Interviewer: The target is a factor H binding protein domain-containing protein from Pasteurellaceae.

Target sequence: MKLFKLSLLTLSIGLLAACGSGGGSGDSSVPAGNNSSVNGNPTTDVSVKTDTKSIDLVAEQYKEQVKEAKRIQLADGTELELIDYPVGVVQKDVADGKVKGINLPYSVVGAWLPNNVKVDKEGVVIDPRVDQEDFDIFGLSTTKDQIPVSGVAQYNGYSLGAIASGKLQLNVDFGNKTVDGKLYERKFDNGQNLPDIILTKGVITQGAENIKEKDVMAFGGVATYKGVNGIYSGAFMGPNAEEVVGAVGSEEHGIYEAFAGQRGDIKQ

Starting nanobody: QLQLVESGGGLVQAGGSLRLSCTASGSRRVMGWFRQGPGKEREFVAYIKIGSGRTYYADSVKGRFTISRDNAKNTLYLQMNSLKSEDTAVYYCAAALINGFVNAVWGKGTRVTVSS

Co-folded model of the target and the binder:
């Protein structure tokens, strides 16, 4: 079996470069250890170990591949094994921000996020540190031979960014090879609501053409926010496309948000 | 539509230096360099996160190559020092939303030849 990775996994760089941290999981589908809520999303602090591990939700035959695919090397050269942490949003405070991630059984997306992002009286972000936000994606990518060839499914999960955090809904039509969805219930750290980001109809495509793992199944399209276009890109993760990870970006609005979600049932 | 144009390739002696440029008509949050040597698959060289300026390098080029960006000119650079014959390749600029370079936009490449 070929080992597939979404990122350039032979040379891992984690957005967790300054002592990684984590948060809790979602409300209904994720076991959680020591939870705290950030913008309505449960958060687990990675400094508090639990006996619930994301690796335990991975099918036995794939555990070694997932361990390799989710090995994250911090900037100081140490490794972070997210397989030992619960599913859900994880975070750790660092000198002037947070390292935050969405940890799923087969994948992870992580970011550095500034603390206490400054806004004006109207709630408009005025903090230049939001331009320093990074995301990295790691995981066991779904291959061409593994992706479903028919049916429809909905993925549900979370989104993260310096401006907002929220929820993901992504609808996938495997037969027609289309996707659409939204980042919704988006909020600033202070709880102020933000408009949805719409993931307009996009397509499933094959391959990260630039790496040996050419069979990676990806998706992308046009995103809209307040009537202005951006883009979204992501990949399917797990041997049965159990998960999606990706990001949305719009230079005109300064939007850069990561998302990750888990698949519901595939319906005929 | 985003377009990427590489320049600065050429012939250089081993031990020498060369600077590649990539001019972009727009941007993505991740930009990088890849290369394809004779008879080889395309391989990663370096990338930079546009937001933080954080950089990442392949082991084979660490300490010798430096990736950088001029945000005002929307131009990506690769400074290549201490060049070796193994660095002979076509060098490609790429831009993507995420570090896996899925759905990346690619330039057409610029050739670098390192003579002994």

Every complex discussed here is a computed model, and every outcome is a prediction rather than a measurement.

What happens when the binder takes glycine 51 to glutamine and asparagine 99 to phenylalanine?

Designer: The variant ranks far lower than the start, which remains the running best. Asn99 rests against target Asp136 and hydrogen-bonds to the Ile137 backbone, whereas Phe99 only grazes Ile137. Gln51 settles against target Asp131, but the binder shifts and its Leu97 loses a backbone hydrogen bond to target Tyr256. Losing the Asn99 amide may be the cost, though the replacements aren't separated.

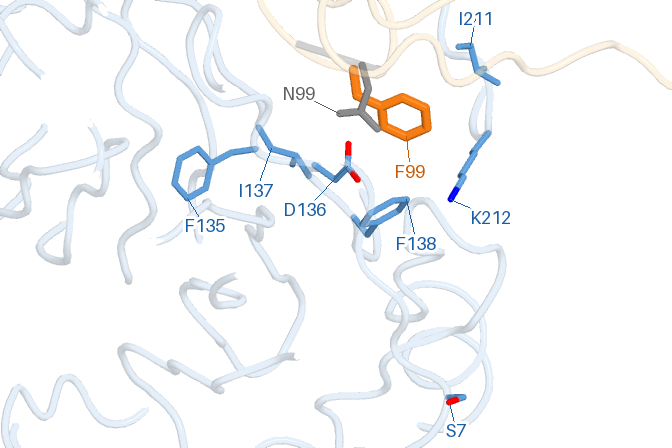
Asparagine 99 to phenylalanine, with the old side chain gray, the new one orange, and target residues including Asp136 and Ile137 blue. In every panel, a dashed line is a polar contact in that particular model; the text follows the consensus of the predictions, so the two can differ.

Interviewer: And tyrosine 47 to leucine with leucine 97 to tryptophan?

Designer: That scores below the start and is dropped. Leu97 lies across the target strands carrying Ile231, Tyr232, Ser233, Ala247 and Val248. Of these, tryptophan keeps only Ile231 and moves toward Gly249 and Ser250, perhaps because it is too bulky. Binder position 47 makes little contact either way.

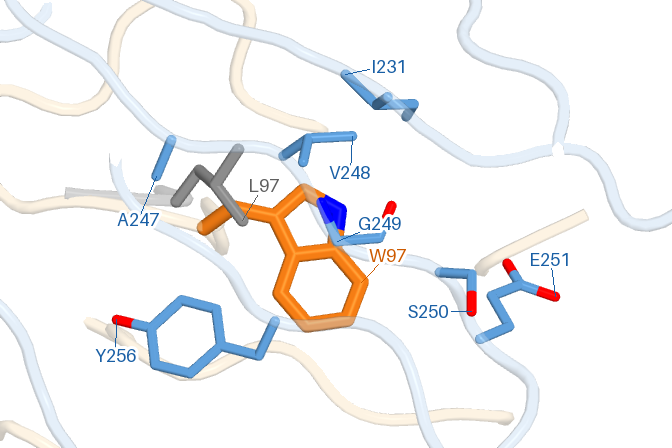
Leucine 97 to tryptophan, with target Ile231, Ala247 and Tyr256.

Interviewer: What about valine 30 to tyrosine?

Designer: The modelled interface improves, so Tyr30 joins the running best. Valine has no stable target contact, while tyrosine hydrogen-bonds to target Asp136 and the Phe135 backbone. Its length and hydroxyl probably let it reach this polar stretch of strand. As the pose adjusts, binder Arg29 gains a salt bridge to target Glu133.

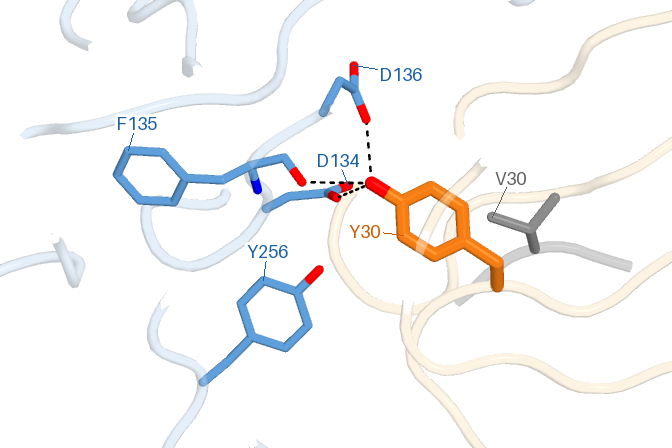
Valine 30 to tyrosine, with target Phe135 and Asp136.

Interviewer: How do serine 52 to tyrosine and leucine 97 to asparagine fare?

Designer: They rank far lower than the running best, and neither is kept. Beforehand, Ser52 brushes target Asp131 and Asp134, and Leu97 covers the largely nonpolar patch around target Ile231 and Ala247. The variant cannot be placed reliably, so its contacts are unknown. A polar amide may suit that patch poorly, but Tyr52 could also be responsible.

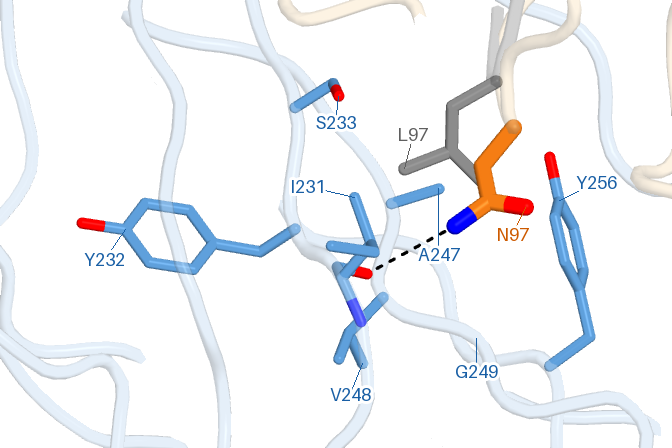
Leucine 97 to asparagine, with target Ile231, Ala247 and Val248.

Interviewer: What comes of glycine 51 to asparagine and isoleucine 98 to phenylalanine?

Designer: This variant scores above the running best and takes its place. Gly51 hardly meets target Asp131; Asn51 leans on it and hydrogen-bonds to the Val130 backbone. Phe98 keeps isoleucine's contacts with target Ile137, Gly234 and Gly246, trading Ala247 for Ser233. Those glycines plausibly leave room for a flat ring, though either replacement could supply the gain.

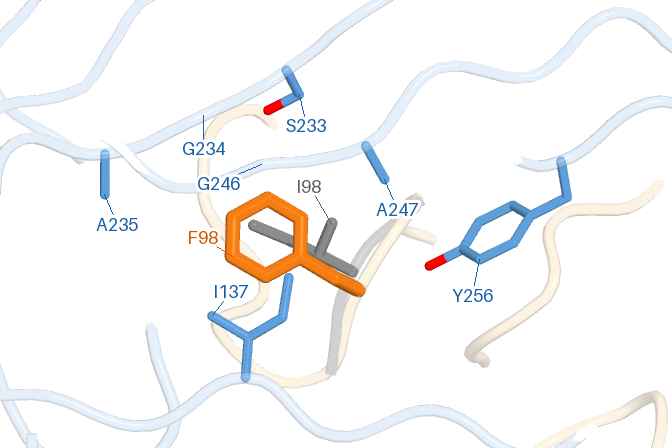
Isoleucine 98 to phenylalanine, with target Ile137, Gly234 and Gly246.

Interviewer: And leucine 97 to isoleucine with glycine 100 to arginine?

Designer: The modelled interface deteriorates, so both are discarded. Ile97 retains leucine's contacts and adds target Val248. Where Gly100 skims the target loop around Asn210, Arg100 hydrogen-bonds to Ser141, forms a salt bridge with Glu213 and lies against Met237. These contacts look favorable and don't explain the result.

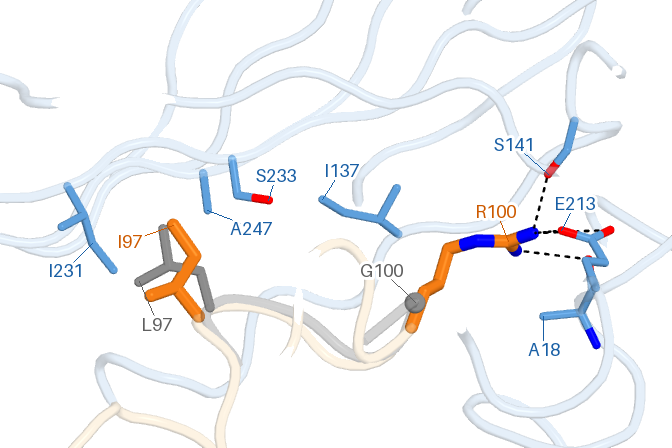
Leucine 97 to isoleucine and glycine 100 to arginine, with target Ser141, Glu213 and Ile231.

Interviewer: What about glycine 53 to methionine and asparagine 103 to leucine?

Designer: The pair scores far below the running best, which stands. Binder position 53 has no lasting contact before or after. Asn103 hydrogen-bonds to target Thr205, Ser233 and the Phe219 backbone, while leucine merely rests against Phe219. Leucine's side chain is similar in shape but cannot hydrogen-bond, which is the likelier cause.

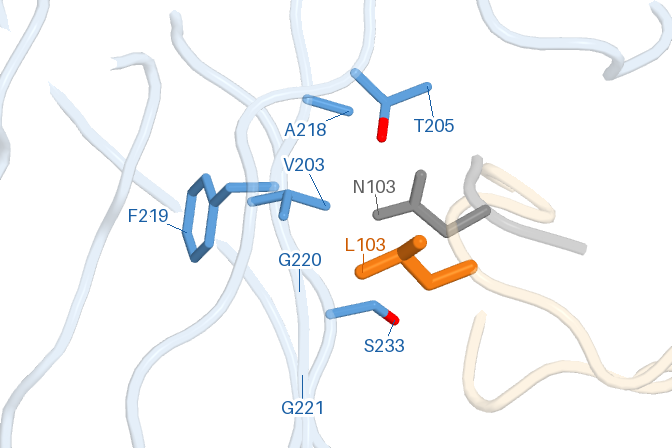
Asparagine 103 to leucine, with target Thr205, Phe219 and Ser233.

Interviewer: How about serine 52 to asparagine and glycine 100 to methionine?

Designer: Together they rank higher, and both carry forward. Ser52 simply touches target Asp134, whereas Asn52 hydrogen-bonds to it and to the Glu133 backbone. Met100 replaces glycine's glancing contacts with packing against target Asn210, Ala235 and Met237. An amide beside acidic residues and a flexible hydrophobe beside nonpolar ones both make sense, so neither gets sole credit.

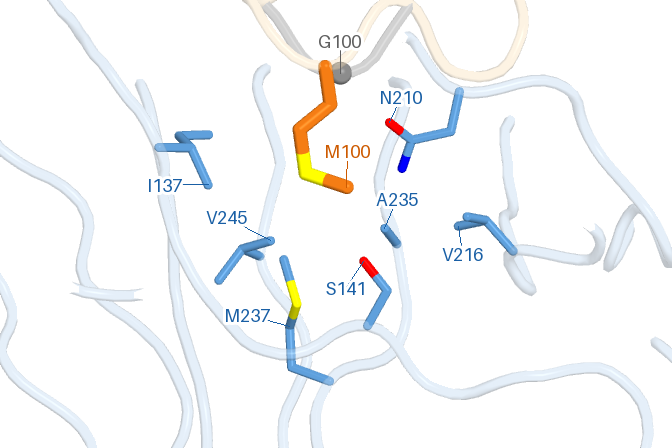
Glycine 100 to methionine, with target Asn210, Ala235 and Met237.

Interviewer: What does methionine 100 to threonine do?

Designer: The modelled interface deteriorates sharply, and Met100 stays. Threonine gives up the packing against target Asn210, Ala235 and Met237, and just brushes Ala208. The binder moves, and its Tyr30 loses the bond to target Phe135. This replacement comes alone, and it suggests that a short, branched, polar side chain cannot fill methionine's space.

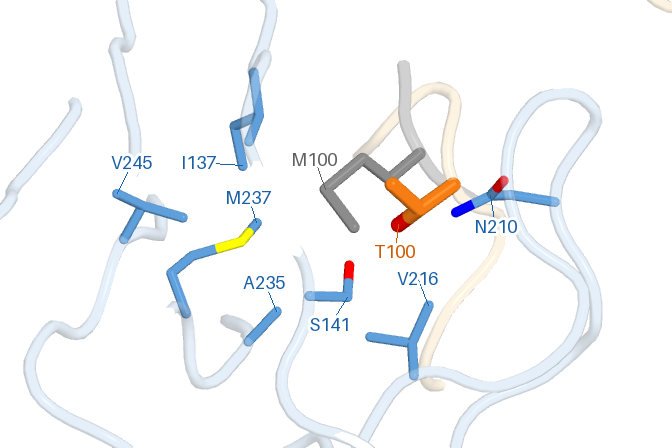
Methionine 100 to threonine, with target Asn210, Ala235 and Met237.

Interviewer: And arginine 28 to lysine with lysine 49 to arginine?

Designer: That variant ranks lower and is set aside. Arg28 lies against target Ile231, which Lys28 scarcely reaches. Lys49 forms salt bridges with target Asp134 and Asp136 and hydrogen-bonds to the Phe135 backbone; Arg49 keeps only the packing against Asp134. Both replacements preserve charge, so side-chain geometry seems to matter too.

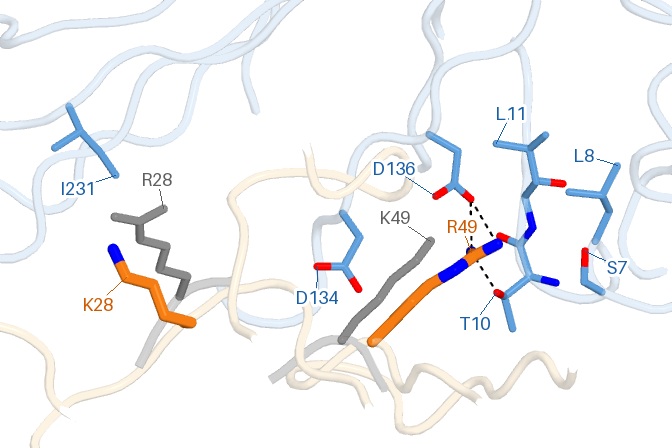
Arginine 28 to lysine and lysine 49 to arginine, with target Asp134, Asp136 and Ile231.

Interviewer: What follows from asparagine 51 to glycine and methionine 100 to glycine?

Designer: The result scores far below the running best, so neither reversal is kept. Gly51 loses asparagine's hydrogen bonds to the target backbone at Asp131 and Glu133. Gly100 holds no steady contact where methionine covers target Ala235 and Met237. Both losses may count, as may glycine's extra flexibility.

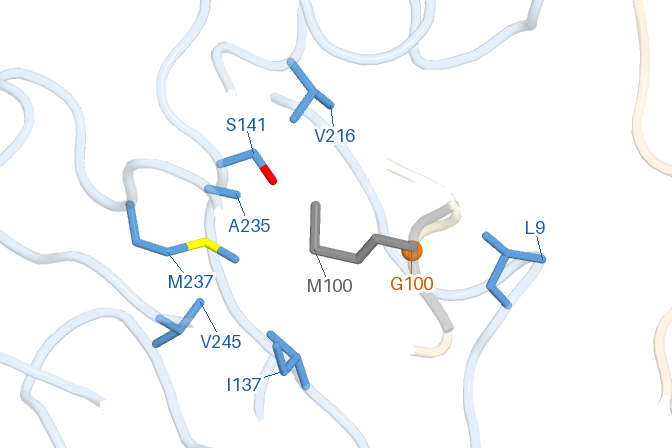
Methionine 100 to glycine, with target Val216, Ala235 and Met237.

Interviewer: What about leucine 97 to tryptophan by itself?

Designer: It ranks far lower, and leucine remains. Tryptophan again leaves target Tyr232, Ser233 and Ala247 for Gly249 and Ser250, now reaching Glu251 too. The pose changes, and binder Arg29 loses its salt bridge to target Glu133. Here the penalty belongs to tryptophan alone, probably because its large ring displaces the binder.

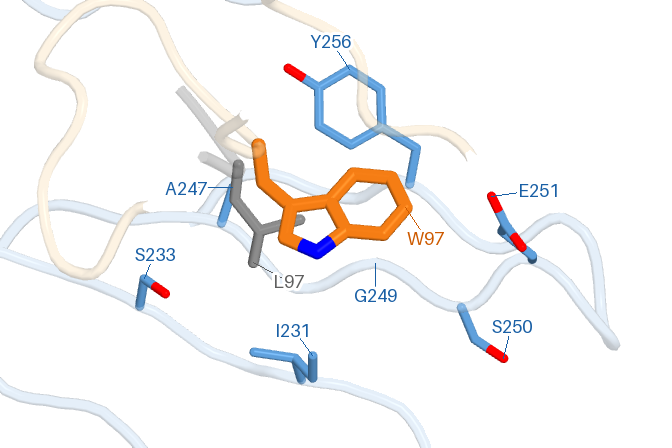
Leucine 97 to tryptophan, with target Ile231, Gly249, Ser250 and Glu251.

Interviewer: How do asparagine 52 to serine and valine 102 to lysine fare?

Designer: They score far below the running best and are dropped. Asn52 bonds to target Glu133 and Asp134, and Val102 nestles among target Val216, Ala218 and Ala235. The variant has no trustworthy binding arrangement to compare with that. Since earlier designs accommodate Ser52, a charge in valine's nonpolar niche is the stronger suspect.

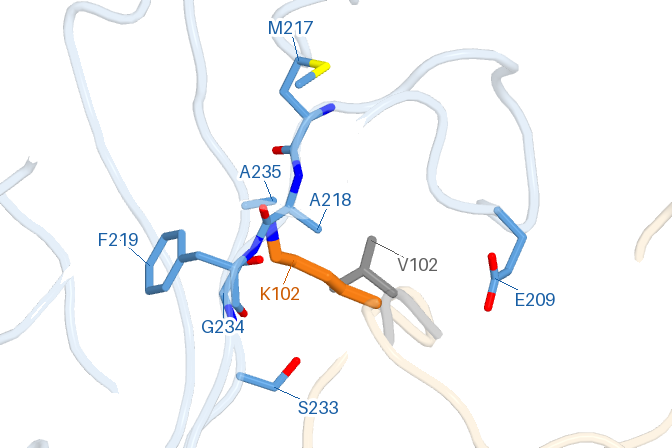
Valine 102 to lysine, with the variant laid onto the earlier design's pose beside target Ala218, Ser233 and Ala235.

Interviewer: And lysine 49 to asparagine with asparagine 51 to glycine?

Designer: The modelled interface deteriorates, leaving the running best unchanged. Asn49 hydrogen-bonds to target Asp134 but lacks lysine's salt bridges to Asp134 and Asp136. Gly51 again gives up the bonds to target Asp131 and Glu133. Binder Tyr30 picks up contacts with target Asp134, apparently without making up the difference.

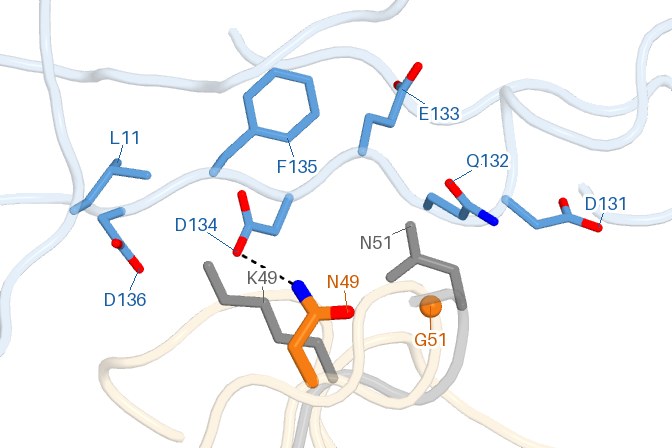
Lysine 49 to asparagine and asparagine 51 to glycine, with target Asp131, Glu133, Asp134 and Asp136.

Interviewer: Which design is best overall?

Designer: The one carrying valine 30 to tyrosine, glycine 51 to asparagine, serine 52 to asparagine, isoleucine 98 to phenylalanine and glycine 100 to methionine. It ranks far higher than the start, and its interface is predicted with confidence.

Its sequence is: QLQLVESGGGLVQAGGSLRLSCTASGSRRYMGWFRQGPGKEREFVAYIKINNGRTYYADSVKGRFTISRDNAKNTLYLQMNSLKSEDTAVYYCAAALFNMFVNAVWGKGTRVTVSS

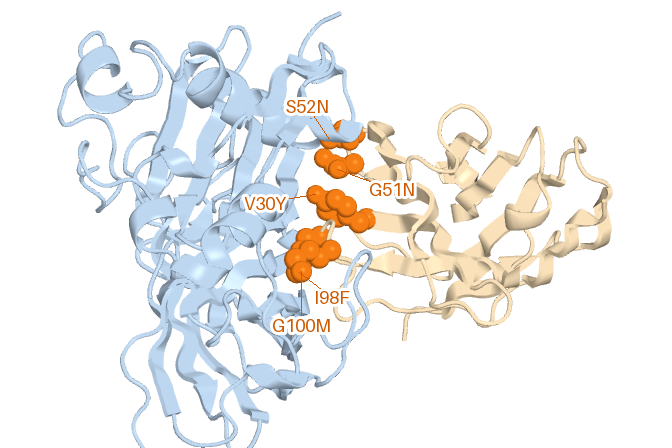
The whole final complex, with the target pale blue, the binder pale orange and side chains that differ from the start as orange spheres.

Interviewer: So what does this target want from a binder?

Designer: The predictions favor two kinds of chemistry. Along the target's acidic stretch from Asp131 to Asp136, they favor well-placed positive charges and hydrogen-bonding groups: binder Arg29 and Lys49 for salt bridges, with Tyr30, Asn51 and Asn52 reaching the target backbone. Binder Asn99 and Asn103 add further bonds to the backbone, at target Ile137 and Phe219.

Across the target's more nonpolar strand surface, they favor hydrophobic binder side chains of fitting size: leucine at 97, phenylalanine at 98, methionine at 100 and valine at 102. Single replacements support Tyr30, Leu97 and Met100 most directly, while the rest are inferred from paired replacements or contacts.

The predictions disfavor tryptophan at 97 and short side chains at 100. Less certainly, they argue against a polar residue at 97, a charge at 100 or 102, hydrophobes in place of the amides at 99 and 103, and replacing Lys49, even with arginine.